# Antibody Fv designs against a PDCD5-family protein

The target was a DNA-binding TFAR19-related protein (PDCD5) from TACK-group archaea, possibly a single domain of it. The modelled site spanned a helical surface and neighboring loops.

Target sequence: MSYPNSDDENNISQEKNSELKAQKEQMLKQLLSPDARSRLNNIRMVKPDLANLVETYLVNLAAQGKMSGQISDEQLKQILLSIQQPKRDFKINRV

Starting Fv: VH: DVQLKQSGPGLVQPSQSLSITCTVSGFSLSTSDIHWVRQSPGKGLEWLGVILDNGKTHYNAAFISRLTISKDNSKSQVFFKMNSLQANDTGIYYCGREDIIEGFQYWGQGTSVTVSS VL: DIQMTQTTSSLSASLGDRVTISCRASQDIFDTLNWYQQKPDGTVKLLIYYASNLASGVPSRFSGSGSGTDYSLTISNLEQEDIATYFCQQTYKRPYTFGGGTKLEIK

Predicted starting complex, target first:
Amino acid sequence: MSYPNSDDENNISQEKNSELKAQKEQMLKQLLSPDARSRLNNIRMVKPDLANLVETYLVNLAAQGKMSGQISDEQLKQILLSIQQPKRDFKINRV
Amino acid sequence: DVQLKQSGPGLVQPSQSLSITCTVSGFSLSTSDIHWVRQSPGKGLEWLGVILDNGKTHYNAAFISRLTISKDNSKSQVFFKMNSLQANDTGIYYCGREDIIEGFQYWGQGTSVTVSS
Amino acid sequence: DIQMTQTTSSLSASLGDRVTISCRASQDIFDTLNWYQQKPDGTVKLLIYYASNLASGVPSRFSGSGSGTDYSLTISNLEQEDIATYFCQQTYKRPYTFGGGTKLEIK
Repeated sequence: MSYPNSDDENNISQEKNSELKAQKEQMLKQLLSPDARSRLNNIRMVKPDLANLVETYLVNLAAQGKMSGQISDEQLKQILLSIQQPKRDFKINRV
Repeated sequence: DVQLKQSGPGLVQPSQSLSITCTVSGFSLSTSDIHWVRQSPGKGLEWLGVILDNGKTHYNAAFISRLTISKDNSKSQVFFKMNSLQANDTGIYYCGREDIIEGFQYWGQGTSVTVSS
Repeated sequence: DIQMTQTTSSLSASLGDRVTISCRASQDIFDTLNWYQQKPDGTVKLLIYYASNLASGVPSRFSGSGSGTDYSLTISNLEQEDIATYFCQQTYKRPYTFGGGTKLEIK
């Protein structure tokens, strides 16, 4: 049984992941207030899985046009609490 | 324990209207979005639309001219009405709750709809 | 609209096998992809959300992977109850769209 050249596949995957990561970071920069971005970056240092989940949720919310304006630091804190305590209500301005 | 229970007639004559009621329990419609999806032999699974927690609706453009979704939060009921049914509207119609993070975790049992031609 | 493609419409495998089901989006969807299992009686269950996260109550033999436009569902140690049709769904943009489904049979 032969496997594809793992170096070539790893390089292609790393390039694609780097491009997707850059696009996601650009989207998040526009979606989050500076204070919220700072908080999320700090969370990424300690709990990267939680940070990834929140980032994916925010990208999805924005792509569907469910946001008006940037996410404030206070709103980000409420999203984080809601994720850690399922079924907790929270509000984001929705259109 | 979250539940969505569907009611409504299963046999519809061509050009008539379909009405389905999705009655929910274990959560509030004032804090949840309810989606409608159908499954048909010709088109597979299709997203039809959503009613948001605040009552605003969004519809798939293919159905917007004949579909109305509404709700009564106090009765825990979501109402689905689609006009002018034809044979290719035959299928199973589902309501589902979109979780904040986890997709459609909870689905109704489905309403089998046959449009006799 | 974002088109979701599952090129394999049916798949036969043996108990204990490892199977992989593929799904492709017509544009980047940034991991906003879910996998569902539909049993023969019509009941639908969420397996995977946001490409790789296991839903509550789903056995760990199910896993999801992928990014960008290319996603996969893997079932390890196939069991009799895994006879079902599997659908991917994107929730990046409205209208939400589903793949055509992959019917899994045990042989």

Numbering is sequential along each chain. H: and L: mark the antibody's heavy and light chains, and unprefixed residues belong to the target. All structures and changes in binding described here were predicted, not measured.

## 1. L:Asn53Tyr + L:Tyr96Trp

L:Asn53 in CDR-L2 grazed Leu53, while L:Tyr96 in CDR-L3 packed against and hydrogen-bonded to Gln64. The design scored above the starting Fv and became the current lead.

L:Tyr53 packed on Leu53 and hydrogen-bonded to Asn52 and the backbone of Asp49 and Leu53. L:Trp96 kept only the packing on Gln64. Tyrosine's longer reach plausibly helped, though neither substitution was tested alone.

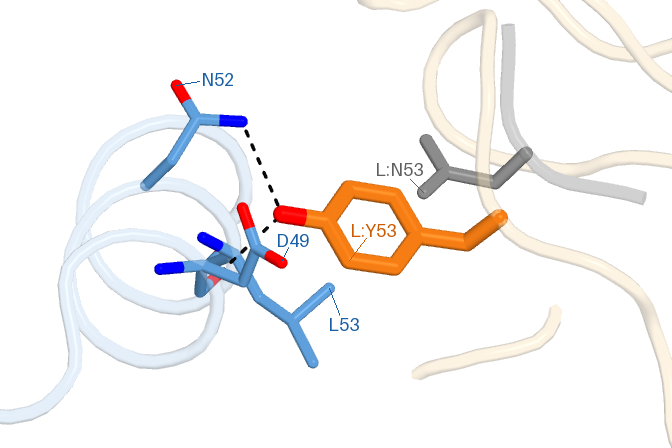
L:Asn53Tyr near Asp49, Asn52 and Leu53, with the old side chain gray, the new one orange and target residues blue. Dashes in these pictures mark polar contacts in a single prediction; the description keeps to bonds found in a majority of the models.

## 2. H:Ile101Pro + L:Tyr53Asn

H:Ile101 in CDR-H3 lay against Leu53, Tyr57 and Ile83, and L:Tyr53 held its new contacts around Asn52. The pair scored far below the current lead.

No reliable pose emerged. Proline may have disrupted hydrophobic packing, but the reversion was a confounding change.

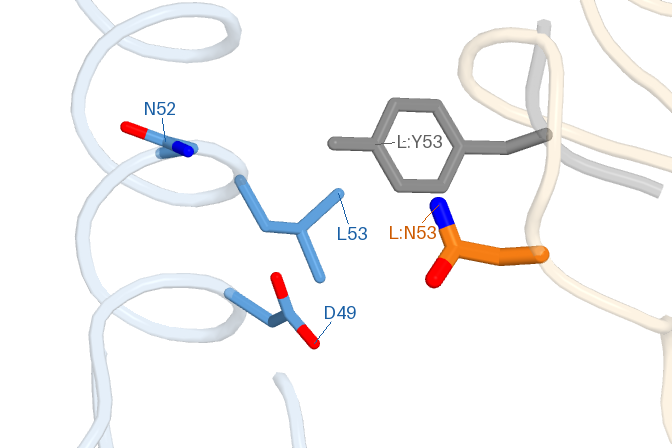
L:Tyr53Asn beside Asp49, Asn52 and Leu53.

## 3. H:Asn54Leu + H:Ile101Pro

H:Asn54 in CDR-H2 only brushed Arg94 and Val95, while H:Ile101 covered its hydrophobic patch. This design scored far below the current lead.

Its placement was uncertain. Sharing H:Pro101 with design 2 made that residue the likelier cause, perhaps through its short reach and constrained backbone.

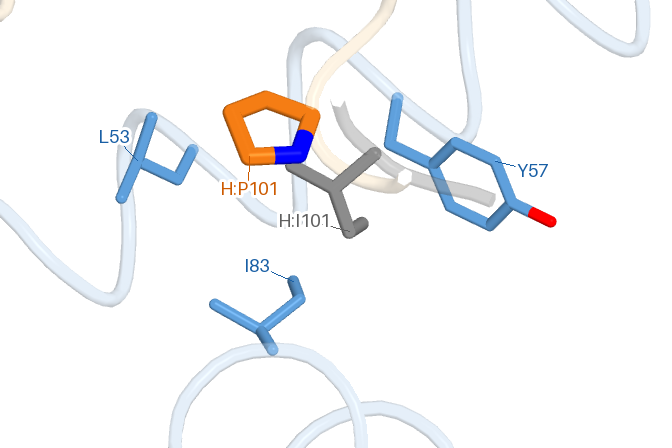
H:Ile101Pro with Leu53, Tyr57 and Ile83.

## 4. H:Leu52Glu + H:Asp53Ser + H:Ile100Pro

In CDR-H2, H:Leu52 skimmed Lys66, Arg94 and Val95, and H:Asp53 touched Lys91 and salt-bridged Arg94. H:Ile100 packed on Tyr57 and Phe90. Scoring above the current lead, this design replaced it.

H:Glu52 barely reached Lys66, and H:Ser53 had no steady partner, so the Arg94 bridge appeared dispensable. H:Pro100 rested on Phe90, which H:Ile101 now also reached. Proline may have shaped CDR-H3 favorably, but its contribution was not isolated.

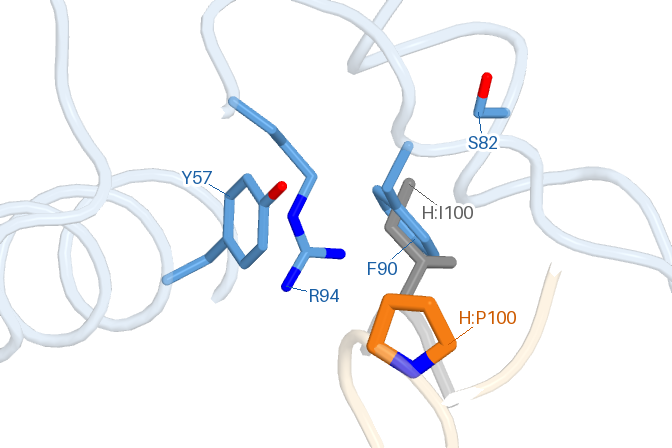
H:Ile100Pro among Tyr57, Ser82, Phe90 and Arg94.

## 5. H:Asp33Arg + H:Pro100Arg

H:Asp33 in CDR-H1 formed salt bridges with Lys66 and Arg94, and H:Pro100 contacted Phe90. The arginines together scored far below the current lead.

The complex could not be modelled confidently. Positive charge facing these basic residues was probably unfavorable.

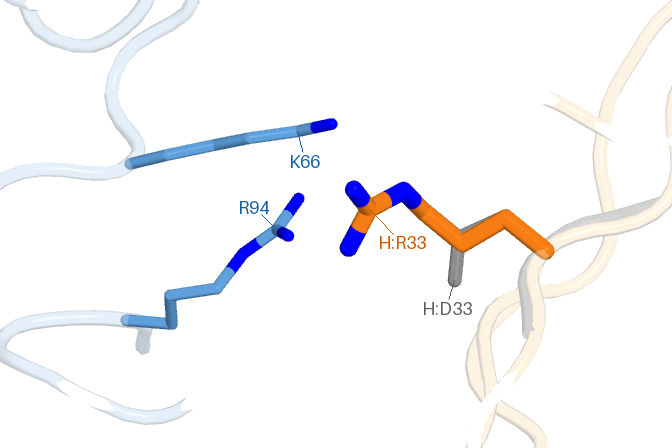
H:Asp33Arg near Lys66 and Arg94, overlaid on the earlier design's pose.

## 6. H:Ser32Tyr + L:Asp28Thr

H:Ser32 in CDR-H1 had no stable contact, and L:Asp28 in CDR-L1 sat against Leu20. The result scored above the current lead and was carried forward.

H:Tyr32 packed on and hydrogen-bonded to Asp89, while L:Thr28 stayed on Leu20. Either the added contact or the removal of charge beside a leucine could have helped.

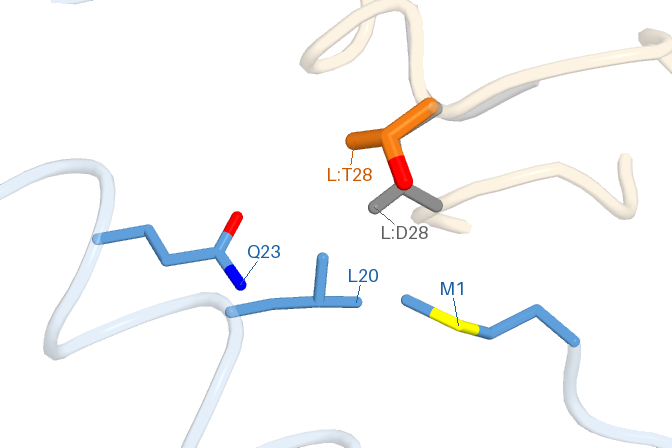
L:Asp28Thr with Met1, Leu20 and Gln23.

## 7. H:Glu98Val + H:Ile101Val + L:Tyr50Trp

H:Glu98 in CDR-H3 salt-bridged Lys66, and H:Ile101 touched Tyr57, Ile83 and Phe90. L:Tyr50 in CDR-L2 lay along Leu53, Thr56 and Tyr57, hydrogen-bonding to Asn60. The combination scored far below the current lead.

No dependable pose was found. Lost charge pairing, reduced hydrophobic bulk or an oversized ring could each have contributed.

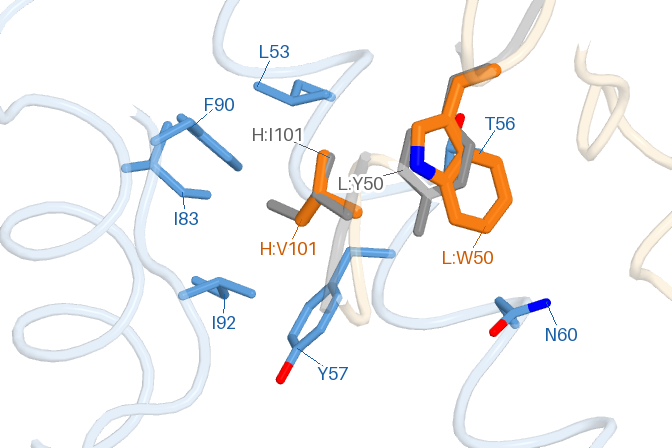
L:Tyr50Trp and H:Ile101Val amid Leu53, Thr56, Tyr57, Asn60, Ile83 and Phe90.

## 8. H:Asp99Asn + L:Tyr92Leu

H:Asp99 in CDR-H3 lacked a steady target partner, and L:Tyr92 in CDR-L3 packed on Ala63. These substitutions scored far below the current lead.

H:Asn99 likewise had no partner and L:Leu92 still met Ala63, so the contacts did not explain the drop.

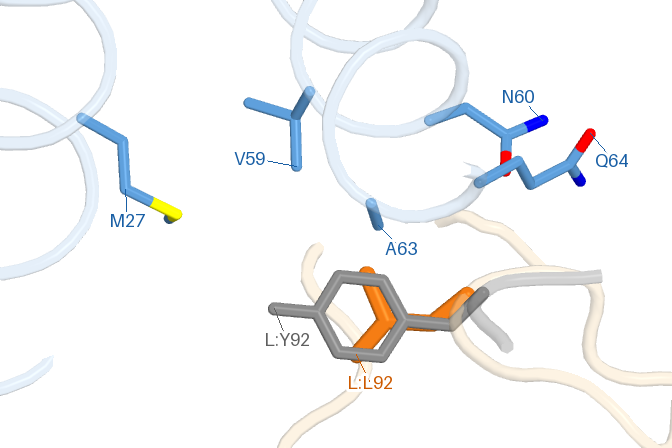
L:Tyr92Leu near Met27, Val59, Asn60, Ala63 and Gln64.

## 9. H:Asp33Glu + H:Ile101Tyr + L:Phe30Tyr

H:Asp33 paired with Lys66, H:Ile101 occupied its patch, and L:Phe30 in CDR-L1 nestled against Gln23, Met27 and Val59. The design scored far below the current lead.

Its binding mode was unresolved. All three side chains grew, suggesting crowding or misplaced polar groups.

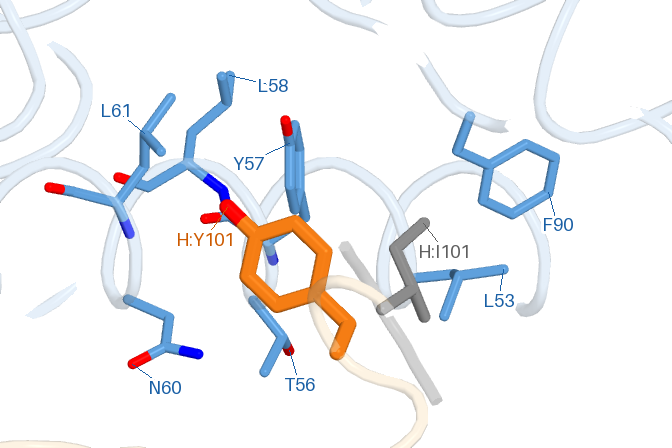
H:Ile101Tyr overlaid on the earlier design's pose, near Leu53, Tyr57, Asn60 and Phe90.

## 10. H:Tyr32Ser + L:Tyr92Gly

H:Tyr32 engaged Asp89, and L:Tyr92 covered Ala63. Together, the substitutions scored below the current lead.

H:Ser32 lost Asp89, and L:Gly92 scarcely reached Ala63. The pose shifted, separating L:Phe30 from Val59 and L:Tyr50 from Leu53 and breaking L:Thr91's backbone hydrogen bond to Gln64. Alongside design 8, this hinted that L:Tyr92 helped seat the light chain.

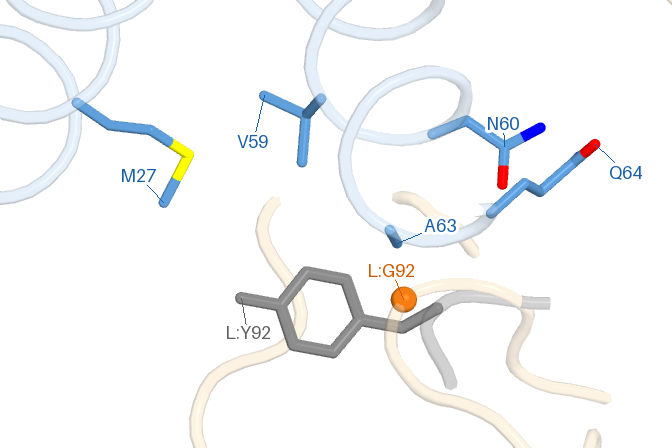
L:Tyr92Gly with Met27, Val59, Asn60, Ala63 and Gln64.

## 11. H:Pro100Gln + L:Tyr53Phe + L:Trp96Tyr

H:Pro100 touched Phe90, L:Tyr53 packed and hydrogen-bonded around Leu53, and L:Trp96 did both with Gln64. This design scored about level with the current lead, which was kept.

H:Gln100 grazed Tyr57, L:Phe53 packed on Asp49 and Leu53 without hydrogen bonds, and L:Tyr96 preserved both Gln64 interactions. Barring compensating effects, the ring at L:53 seemed to matter more than its hydroxyl, and H:Pro100 was replaceable.

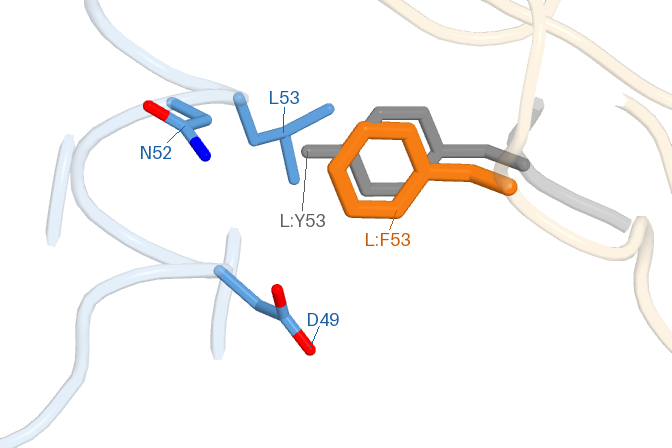
L:Tyr53Phe beside Asp49, Asn52 and Leu53.

## 12. L:Phe30Val + L:Lys93Trp

L:Phe30 spanned Gln23, Met27 and Val59, while L:Lys93 in CDR-L3 brushed Ala63 and Gln64. The pair scored far below the current lead.

No convincing pose resulted. Valine was perhaps too short to replace the ring, or tryptophan too bulky.

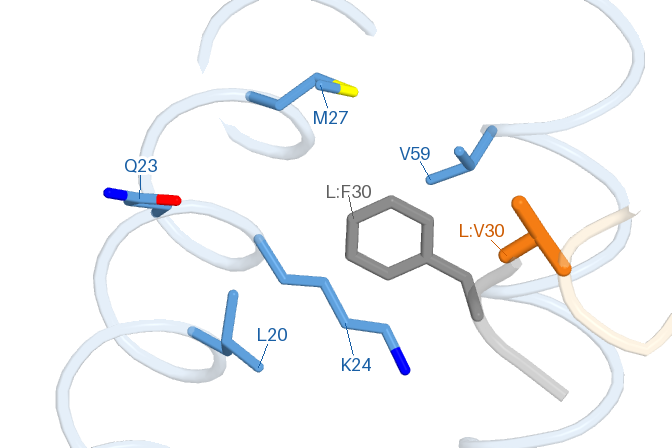
L:Phe30Val among Leu20, Gln23, Lys24, Met27 and Val59.

## 13. H:Glu98Arg + H:Pro100Ile

H:Glu98 paired with Lys66, and H:Pro100 lay on Phe90. The variant scored far below the current lead.

H:Arg98 only grazed Asn60, H:Ile100 packed on Tyr57, and H:Asp33 also lost its Lys66 bridge. Since earlier leads had accommodated H:Ile100, charge reversal was the likelier cause.

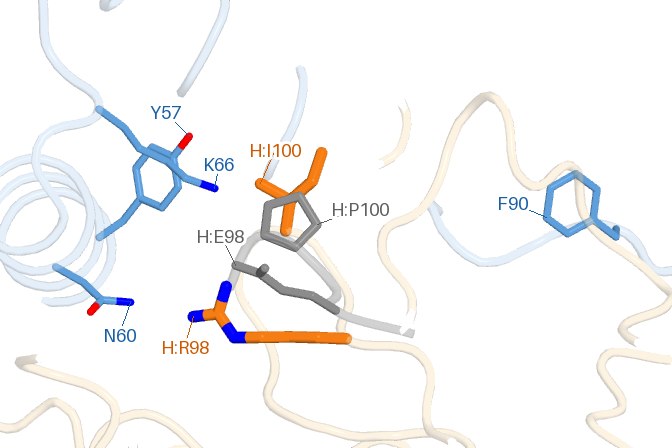
H:Pro100Ile and H:Glu98Arg with Tyr57, Asn60, Lys66 and Phe90.

## 14. H:Thr31Glu + L:Asp31Leu + L:Thr91Ile

H:Thr31 and L:Asp31, each in its chain's first CDR, lightly touched Lys91 and Thr56, respectively. L:Thr91 hydrogen-bonded to Asn60 and, through backbone, to Gln64. The design scored about the same as the current lead and was not adopted.

H:Glu31 found no steady partner, L:Leu31 skimmed Asn52 and Thr56, and L:Ile91 kept only the backbone bond. H:Tyr32 lost Asp89, suggesting that this contact was not essential.

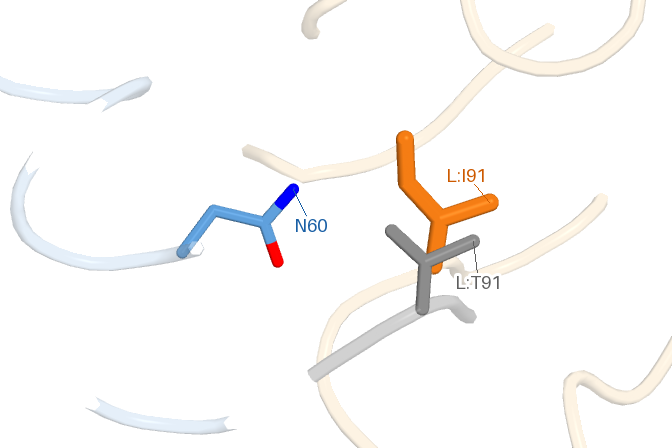
L:Thr91Ile beside Asn60.

## 15. H:Pro100Ile + L:Tyr50Ser

H:Pro100 met Phe90, while L:Tyr50 contacted Leu53, Thr56, Tyr57 and Asn60. This pair scored far below the current lead.

The model gave no trustworthy placement. With H:Ile100 previously tolerated, losing the broad tyrosine surface probably mattered more.

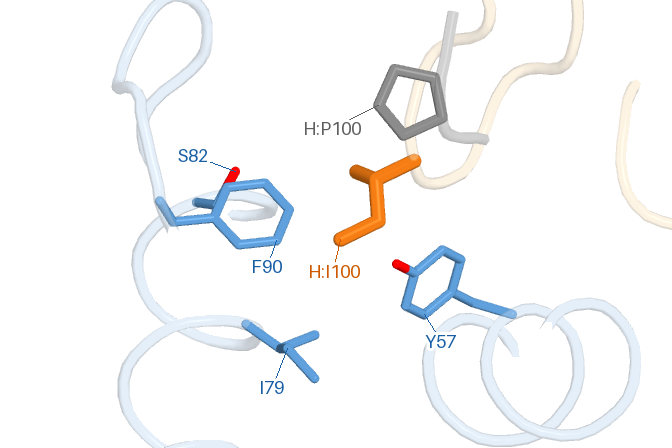
H:Pro100Ile near Tyr57, Ile79, Ser82 and Phe90.

## What the target favored

Design 6 was the overall best, scoring far above the start with a moderately confident predicted interface. It carried H:Ser32Tyr + H:Leu52Glu + H:Asp53Ser + H:Ile100Pro + L:Asp28Thr + L:Asn53Tyr + L:Tyr96Trp.

Final Fv: VH: DVQLKQSGPGLVQPSQSLSITCTVSGFSLSTYDIHWVRQSPGKGLEWLGVIESNGKTHYNAAFISRLTISKDNSKSQVFFKMNSLQANDTGIYYCGREDPIEGFQYWGQGTSVTVSS VL: DIQMTQTTSSLSASLGDRVTISCRASQTIFDTLNWYQQKPDGTVKLLIYYASYLASGVPSRFSGSGSGTDYSLTISNLEQEDIATYFCQQTYKRPWTFGGGTKLEIK

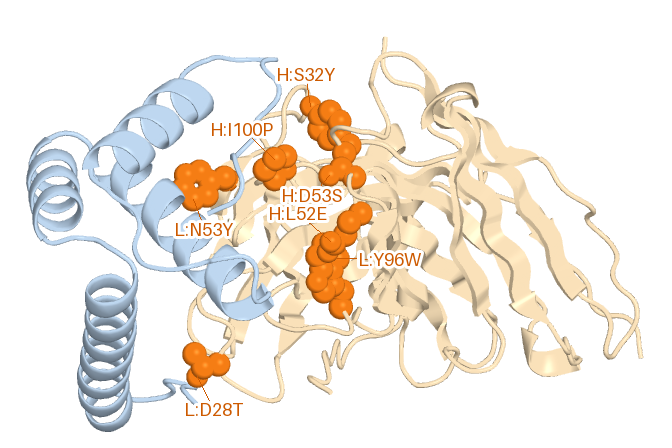
The final complex, with the target pale blue, the binder pale orange and side chains differing from the start as orange spheres.

The predictions favored acidic side chains at H:33 and H:98 facing Lys66, and isoleucine at H:101 against Tyr57, Ile83 and Phe90. Light-chain aromatics covered the helices: L:Phe30 on Met27 and Val59, L:Tyr50 along Leu53 to Asn60, L:Tyr92 on Ala63, tyrosine or phenylalanine at L:53, and tryptophan or tyrosine at L:96 against Gln64. H:Pro100, H:Tyr32 and L:Thr28 accompanied gains without individual proof.

Although every change was tested in combination, the predictions argued against arginine facing Lys66, proline or resized side chains at H:101, and shrinking the rings at L:30, L:50 or L:92.